The target is an HPt domain-containing protein from Imperialibacter, and the sequence used here may be just one domain of it. The site is mostly helical, with a stretch of leucine, methionine and aromatic side chains bordered by polar residues and a group of lysines.

Target sequence: MNFENLDSLYRSSPGAYKQLLEFMYQEFEKAQSKITSSIEKGDSTAFSHLKHKIFSTLNTLEYVELMDALTQVTSFYEGDKSVSAKELTFRVSDLFQHLFHRLDDKIAELDELKVM

The starting design is a 71-residue minibinder: MDLERAEKFARELKEALEAGGRPVPAAAIDGLKDPKKTWPEKRRVLLEGLGLSEREAKTYLALMQLKIMPD

In silico complex, binder last:
């Protein structure tokens, strides 16, 4: 996972970049809650919608591990029970926590650059 | 596509690009807001109408999906 694509786009606009990252944090926080609920409830339609909403942004962040975990949830609904719903929920939640940590660090970096 | 969300996104994109020193043609903004344009057509607007690189256009298209799609 990296910020290279967003850095390229927002390097001249650190205020707008920070606002974007704050928006992304809020959207991913809501998405994590709804995705984990959809896995626990077995609601494949809700899961597919939420995955589709965020997947291109995860690709922009090159967050391959979370993309793979979400794809494995799709495979779970298609019959691949090699990993349990509980294990998938834990893995997805853990990967979102890492995303939040990285977003917080990036926002802090932008605040330091803006002062400079 | 929710027209209010598309309008808000187009306005935010215009502001971000202008803050970076890039003029934003009204025709390009109108193209992004157009509910009749498919995602590939909006991608073309980003590339050709706004002169973005493929990397930039992919990124803005992803952000548009995040902002416009309902929960």
């Amino acid at each position: 996972m990296n910020f290279e694509n967003l850095d390229s786009l927002y390097r001249s606009s650190p205020g707008a970049y920070k606002q974007l990252l704050e928006f992304m944090y809020q959207e991913f926080e809501k998405a994590q809650s709804k995705i984990t609920s959809s896995i626990e409830k077995g609601d494949s339609t809700a899961f597919s919608h939420l995955k589709h909403k965020i997947f291109s942004t995860l690709n922009t962040l090159e967050y391959v591990e979370l993309m793979d975990a979400l794809t494995q949830v799709t495979s779970f609904y298609e019959g691949d029970k090699s990993v349990s719903a509980k294990e998938l929920t834990f893995r997805v939640s853990d990967l979102f926590q890492h995303l939040f940590h990285r977003l917080d660090d990036k926002i802090a970096e932008l605040d330091e650059l803006k002062v400079m | 596509m929710d027209l209010e969300r598309a309008e808000k996104f187009a306005r935010e994109l215009k502001e971000a690009l202008e803050a970076g020193g890039r003029p934003v043609p009204a025709a390009a903004i109108d193209g992004l807001k157009d509910p009749k344009k498919t995602w590939p057509e909006k991608r073309r607007v980003l590339l050709e109408g706004l002169g973005l690189s493929e990397r930039e256009a992919k990124t803005y298209l992803a952000l548009m999906q995040l902002k416009i799609m309902p929960d």

Every structure and outcome here is computed, with no affinity measurement behind it.

The starting binder lays its fourth helix along the site. Its Arg55, Glu56, Thr59 and Tyr60 sit around the target's Asn5 and Leu9, while its Leu63, Leu66 and Lys67 cover the target's Leu20, Phe23 and Met24. A short tail then reaches the lysines. Each variant is made from, and compared with, the best design so far, called the reference.

Introduced into the starting binder, glutamate in place of Ala19 and glycine in place of Leu66 give a predicted affinity that is severely compromised. Ala19 only grazes the target's Ser12 and Ser13, but Leu66 nestles among its Phe23, Met24, Glu27 and Ile54. The variant cannot be placed reliably on the target. Glycine removes a hydrophobic side chain and tends to loosen helices, making it the likelier culprit, though the two substitutions are not separated.

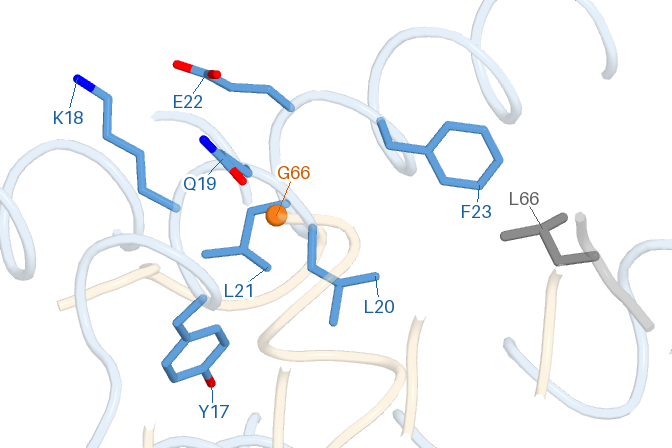
Glycine in place of Leu66, overlaid on the reference pose near target Leu20 and Phe23, with the old side chain gray, the new residue orange and target residues blue. The close-ups each come from a single predicted structure, whose polar contacts are dashed; only those that persist from model to model count as bonds in the text.

The variant with glutamate in place of Arg55 and valine in place of Asp71 is predicted to bind far less favorably than the reference. Arg55 hydrogen bonds to the target's Asn5 and Glu4 backbone, and Asp71 forms salt bridges with its Lys30, Lys34 and Lys53. No dependable pose emerges, plausibly because polar contacts at both ends of the interface are disturbed together.

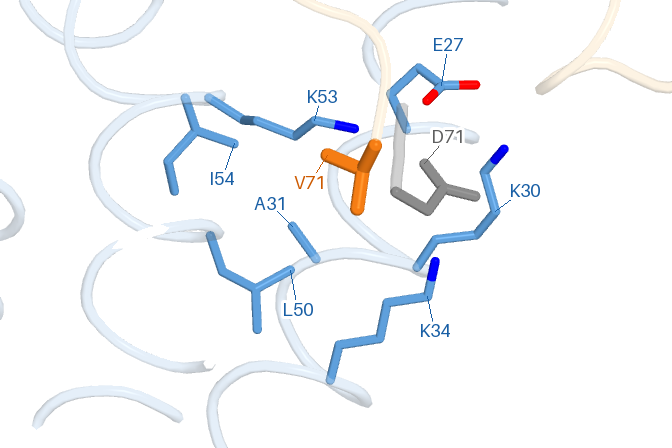
Valine in place of Asp71, with target Lys30, Lys34 and Lys53.

With valine in place of Met69, predicted affinity is similar, and the reference stays. Methionine rests against the target's His52 and Lys53. The shorter valine gives up His52 but still touches Lys53 and hydrogen bonds to it through the binder's backbone, so methionine's full reach seems dispensable.

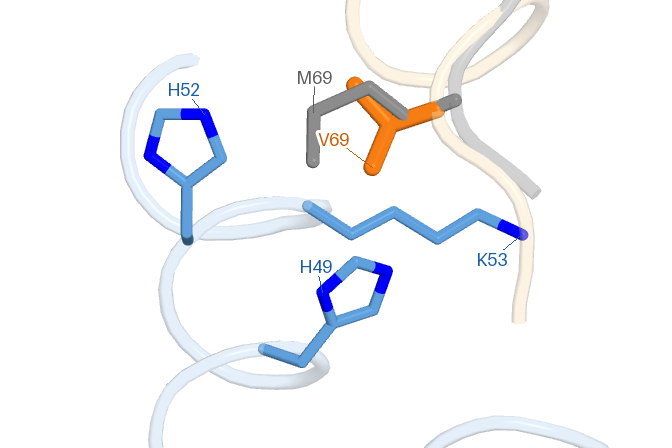
Valine in place of Met69, with target His49, His52 and Lys53.

Incorporating histidine in place of Lys58 and serine in place of Tyr60 is predicted to boost affinity greatly. Lys58 only skims the target's Asn59 and Thr60, whereas histidine hydrogen bonds to Asn59. Serine surrenders most of the tyrosine's contact with target Leu9. Elsewhere, the binder's Arg22 and Glu56 gain hydrogen bonds to target Ser8, and its Arg55 pairs with target Glu62. Shedding the bulky ring may let this end settle better, but neither substitution can take sole credit. Both carry forward in the new reference.

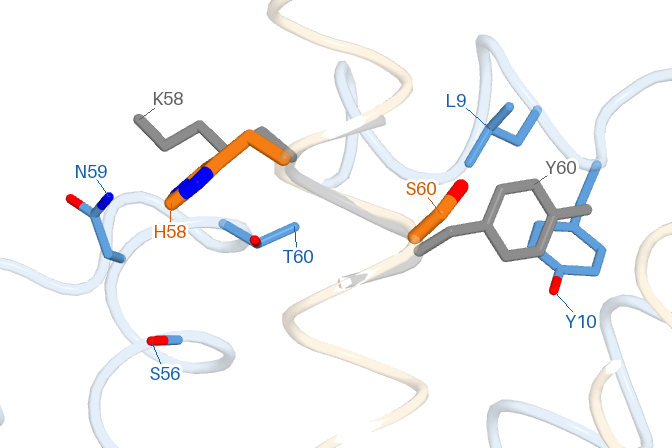
Histidine in place of Lys58 and serine in place of Tyr60, with target Leu9, Asn59 and Thr60.

Lysine in place of Leu66, introduced with glutamate in place of Asp71, gives a much poorer computed affinity. The variant has no trustworthy pose. Glutamate preserves the negative charge that faces the target's lysines, albeit on a longer arm. Lysine would bring a charge among the target's Phe23, Met24 and Ile54, probably the more costly change.

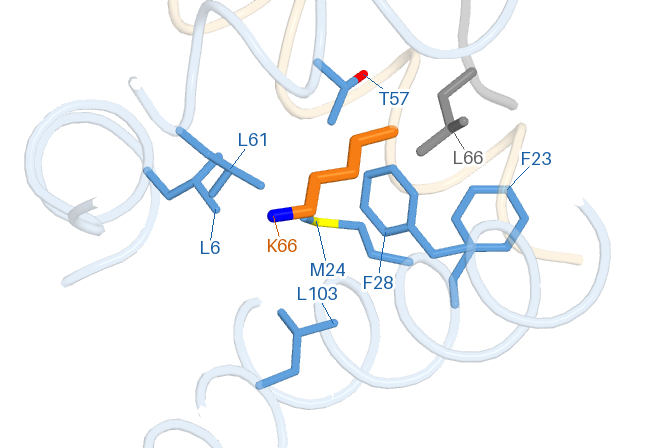
Lysine in place of Leu66, overlaid on the reference pose near target Phe23, Met24, Phe28 and Thr57.

In the modelled complex, the variant with lysine in place of Arg5 and glutamine in place of Glu56 is predicted to bind more favorably than the reference. Arg5, on the binder's first helix, lies near the target's positively charged Lys30 and Lys53, while its replacement makes no lasting contact. Gln56 keeps glutamate's hydrogen bond to target Ser8 and its contact with Leu9. Reduced repulsion may explain the gain, which comes even as the binder's Arg22 and His58 lose their hydrogen bonds to the target, but neither substitution is tested alone. This variant becomes the reference.

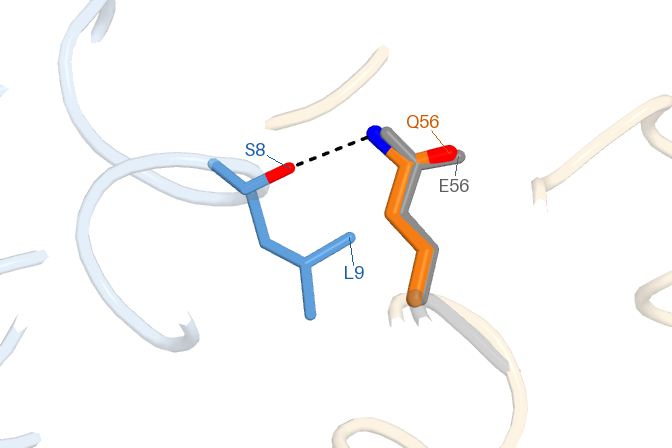
Glutamine in place of Glu56, with target Ser8 and Leu9.

For tyrosine in place of Leu66, predicted affinity is far lower. The ring still meets the target's Phe23, Glu27, Ile54 and Thr57 but loses Met24 and Lys53. The hydrogen bond from the binder's Ala62 backbone to target Thr57 also disappears, suggesting that the larger side chain shifts the helix.

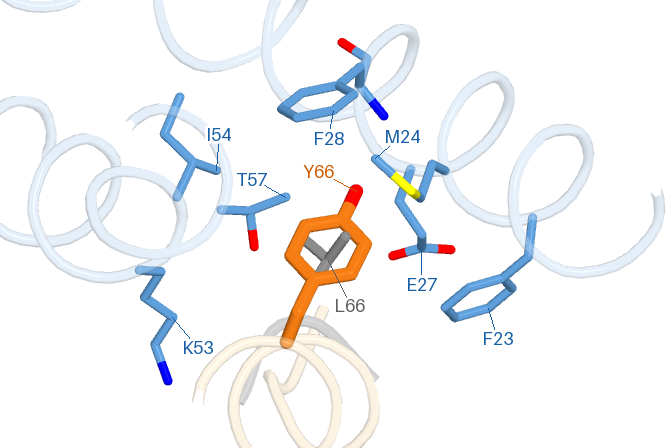
Tyrosine in place of Leu66, with target Phe23, Met24, Ile54 and Thr57.

Incorporating tryptophan in place of Phe9 and leucine in place of Arg55 is expected to reduce affinity sharply. Phe9, on the first helix, brushes target Tyr10, and tryptophan loses that touch. Binder position 55 only grazes target Asn5 before and after. The binder's Ala19 and Thr59 also lose contact with target Ser12 and Asn5, respectively, hinting at a wider shift that cannot be assigned to either substitution.

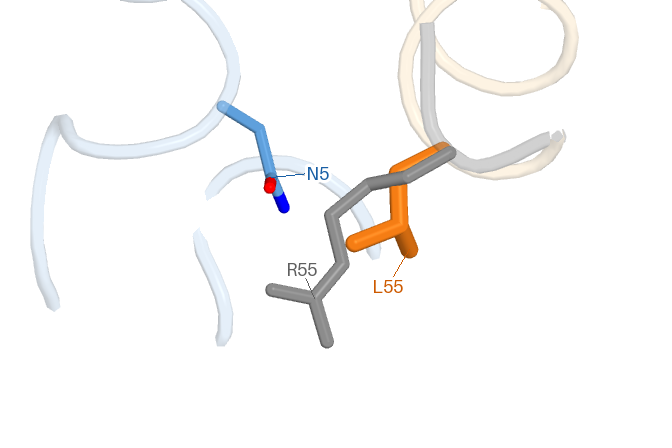
Leucine in place of Arg55, with target Asn5.

Introduced together, arginine in place of Leu13 and tyrosine in place of Leu63 leave predicted affinity badly compromised. Leu13 lies at the edge of target Tyr10, and Leu63 fits against the target's Leu6, Tyr10 and Leu20. The variant finds no reliable pose. Added charge, added bulk or both could disrupt this hydrophobic cluster.

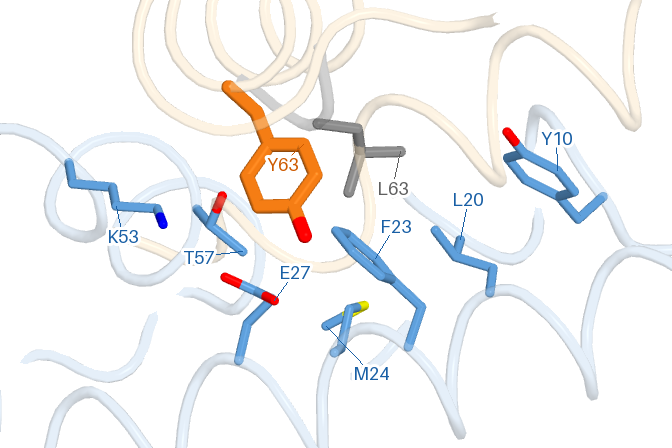
Tyrosine in place of Leu63, overlaid on the reference pose near target Tyr10, Leu20 and Met24.

The variant with valine in place of Phe9 is computed to bind far less favorably than the reference. The light contact with target Tyr10 vanishes, as do hydrogen bonds from the binder's Gln56 and Gln65 to target Ser8 and His52. So faint a direct contact hardly explains the drop. Phe9 may instead help hold the binder's own helices in position.

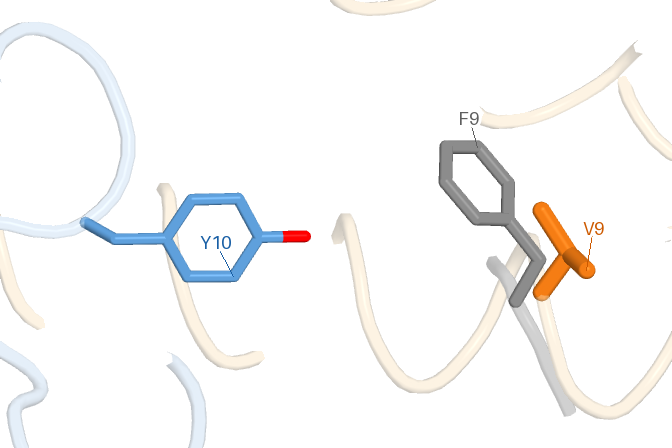
Valine in place of Phe9, with target Tyr10.

With lysine in place of Ala16, computed affinity is much lower. The alanine, on the first helix, sits against target Tyr10. Lysine keeps that contact, reaches target Leu9 and hydrogen bonds to its backbone, but the binder's Ala19, Gln56 and Thr59 lose interactions with target Ser12, Ser8 and Asn5. A long side chain here seems to gain contacts at its neighbors' expense.

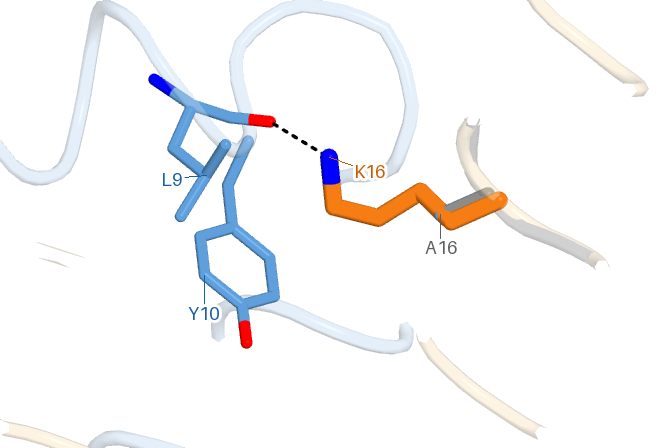
Lysine in place of Ala16 near target Leu9 and Tyr10, with the reference binder overlaid on the variant's pose.

Incorporating tyrosine in place of both Gln56 and Leu66 is predicted to cut affinity steeply. Gln56 normally engages the target's Ser8 and Leu9, and Leu66 its hydrophobic patch, but this variant's placement is too uncertain to read new contacts. Tyrosine at 66 is already costly alone, so the effect at 56 remains unclear.

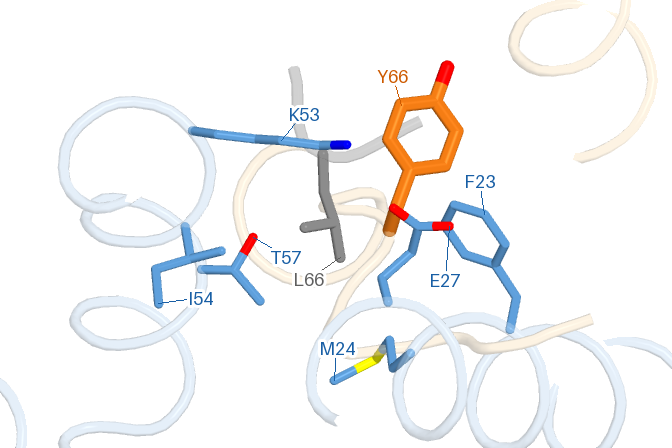
Tyrosine in place of Leu66, overlaid on the reference pose near target Phe23, Met24 and Ile54.

Introduced alone, phenylalanine in place of Leu66 gives a greatly weakened modelled affinity. The ring retains most of leucine's partners, gaining target Phe28 and losing Lys53. As with tyrosine, the binder's Ala62 backbone lets go of target Thr57. Since phenylalanine has no hydroxyl, the shared problem is probably the ring's size and shape.

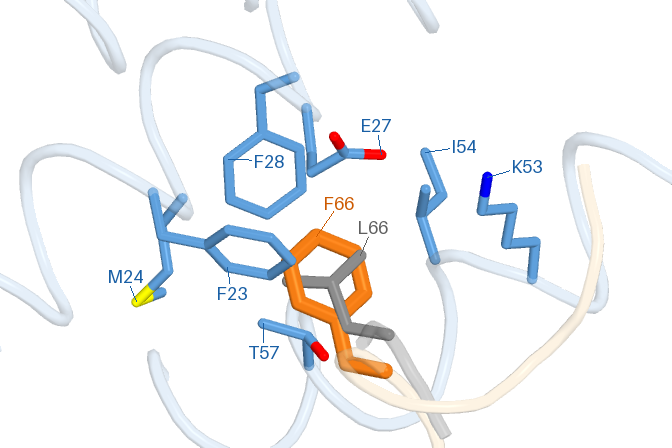
Phenylalanine in place of Leu66, with target Met24, Phe28, Lys53 and Thr57.

The variant with glutamine in place of Lys67 is expected to bind about as favorably as the reference, which is retained. Both side chains lean on target Phe23, and the binder's Glu15 gains a hydrogen bond to target Ser13. The positive charge at 67 appears unnecessary.

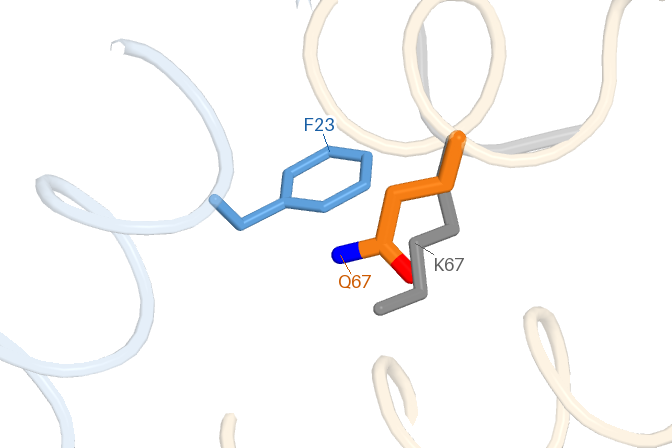
Glutamine in place of Lys67, with target Phe23.

For glutamine in place of Thr59 and threonine in place of Ala62, predicted affinity is far lower. Thr59 fits among the target's Asn5, Leu9 and Thr60, while Ala62 lies against target Ser56 with its backbone bonded to Thr57. No convincing pose results. Both replacements are larger, and either might prevent the helix from approaching so closely.

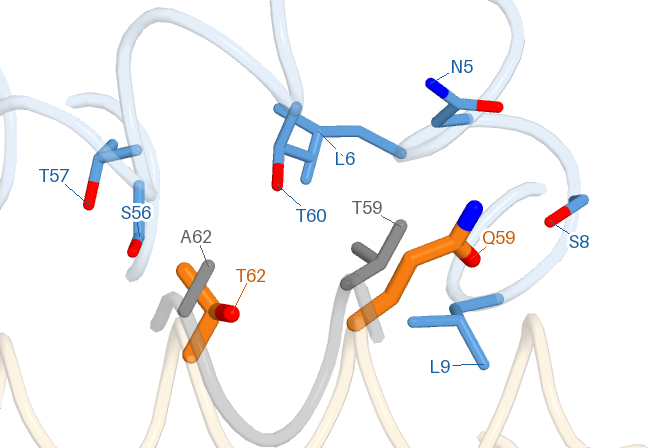
Glutamine in place of Thr59 and threonine in place of Ala62, with target Leu9, Ser56, Thr57 and Thr60.

Incorporating aspartate in place of Phe9 and valine in place of Met69 is expected to reduce affinity greatly. Aspartate has no stable contact with the target, and valine again keeps target Lys53 while losing His52. Because this valine is tolerated in the starting design, suspicion falls on the loss of Phe9, consistent with a structural role for that ring.

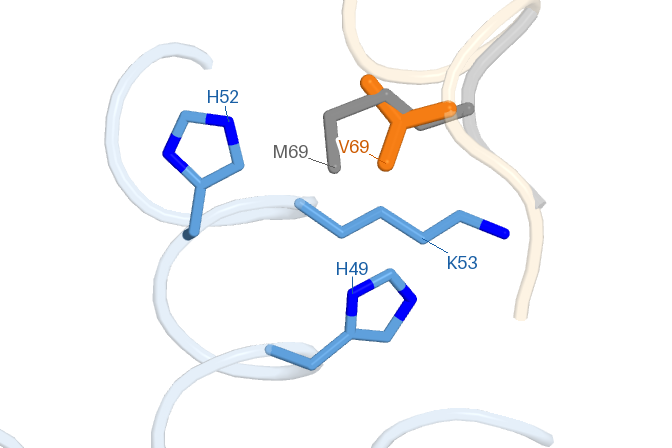
Valine in place of Met69, beside target His49, His52 and Lys53.

Introduced into the binder, asparagine in place of Thr59 and tyrosine in place of Met69 give a much weaker predicted affinity. Asparagine hydrogen bonds to the target's Asn5 and Thr60 but loses Leu9. Tyrosine scarcely reaches target Lys53, giving up the backbone hydrogen bond and the contact with His52. The binder's Leu66 also slips off target Met24. The new hydrogen bonds apparently fail to repay these losses, though either substitution could be responsible.

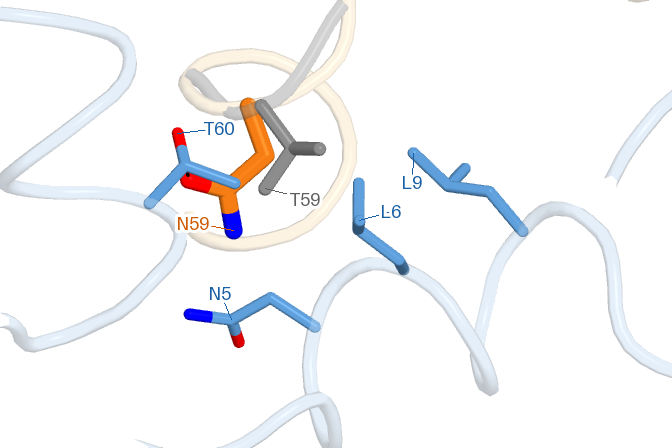
Asparagine in place of Thr59, with target Asn5, Leu9 and Thr60.

The variant with leucine in place of Lys67 is predicted to bind more favorably and becomes the reference. Where lysine touches only target Phe23, leucine also reaches Met24 and Glu27. The binder's Lys5 now meets target Phe23 and forms a salt bridge with Glu27, though it also nears Lys30. Meanwhile, the binder's Gln65 loses its hydrogen bonds to target His52, and its Leu66 leaves Phe23. Since glutamine makes little difference at 67, the gain probably comes from hydrophobic coverage more than from removing a charge.

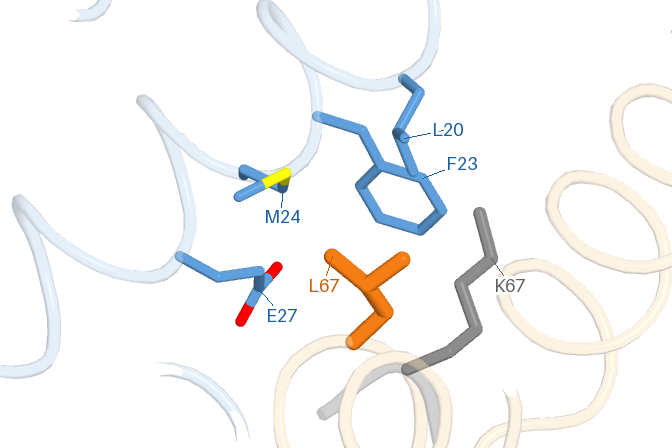
Leucine in place of Lys67, with target Leu20, Phe23, Met24 and Glu27.

This last variant is the best overall, ranking far above the start with a confidently predicted interface. It carries lysine in place of Arg5, glutamine in place of Glu56, histidine in place of Lys58, serine in place of Tyr60 and leucine in place of Lys67.

Final sequence: MDLEKAEKFARELKEALEAGGRPVPAAAIDGLKDPKKTWPEKRRVLLEGLGLSERQAHTSLALMQLLIMPD

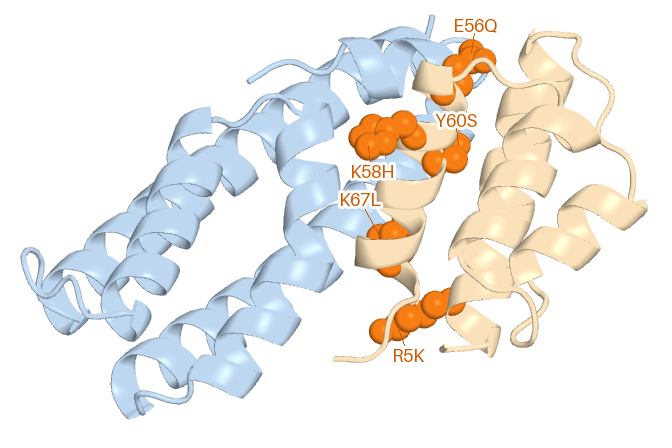
The final complex, with the target pale blue, the binder pale orange and side chains that differ from the start as orange spheres.

Against this target, the predictions favor a closely seated helix with leucines at binder positions 63, 66 and 67, covering the target's Leu20, Phe23, Met24 and Ile54. The evidence is clearest at 66, where leucine far outranks phenylalanine and tyrosine, and at 67, where it outranks lysine. They also favor a small alanine at 16 and phenylalanine at 9, even though that ring makes little contact with the target. Paired substitutions suggest keeping the binder's Thr59 and Ala62 compact as well.

Around this center, the favored binder is polar. Its Arg55 and Gln56 hydrogen bond to the target's Asn5 and Ser8, its tail backbone engages target His49 and Lys53, and its acidic Asp71 faces the target's lysines. Histidine at 58 with serine at 60, and lysine at 5 with glutamine at 56, are supported only as pairs. The predictions argue against aromatic rings at 66, a long side chain at 16 and, more tentatively, charges in the hydrophobic patch or added bulk where the helices approach most closely.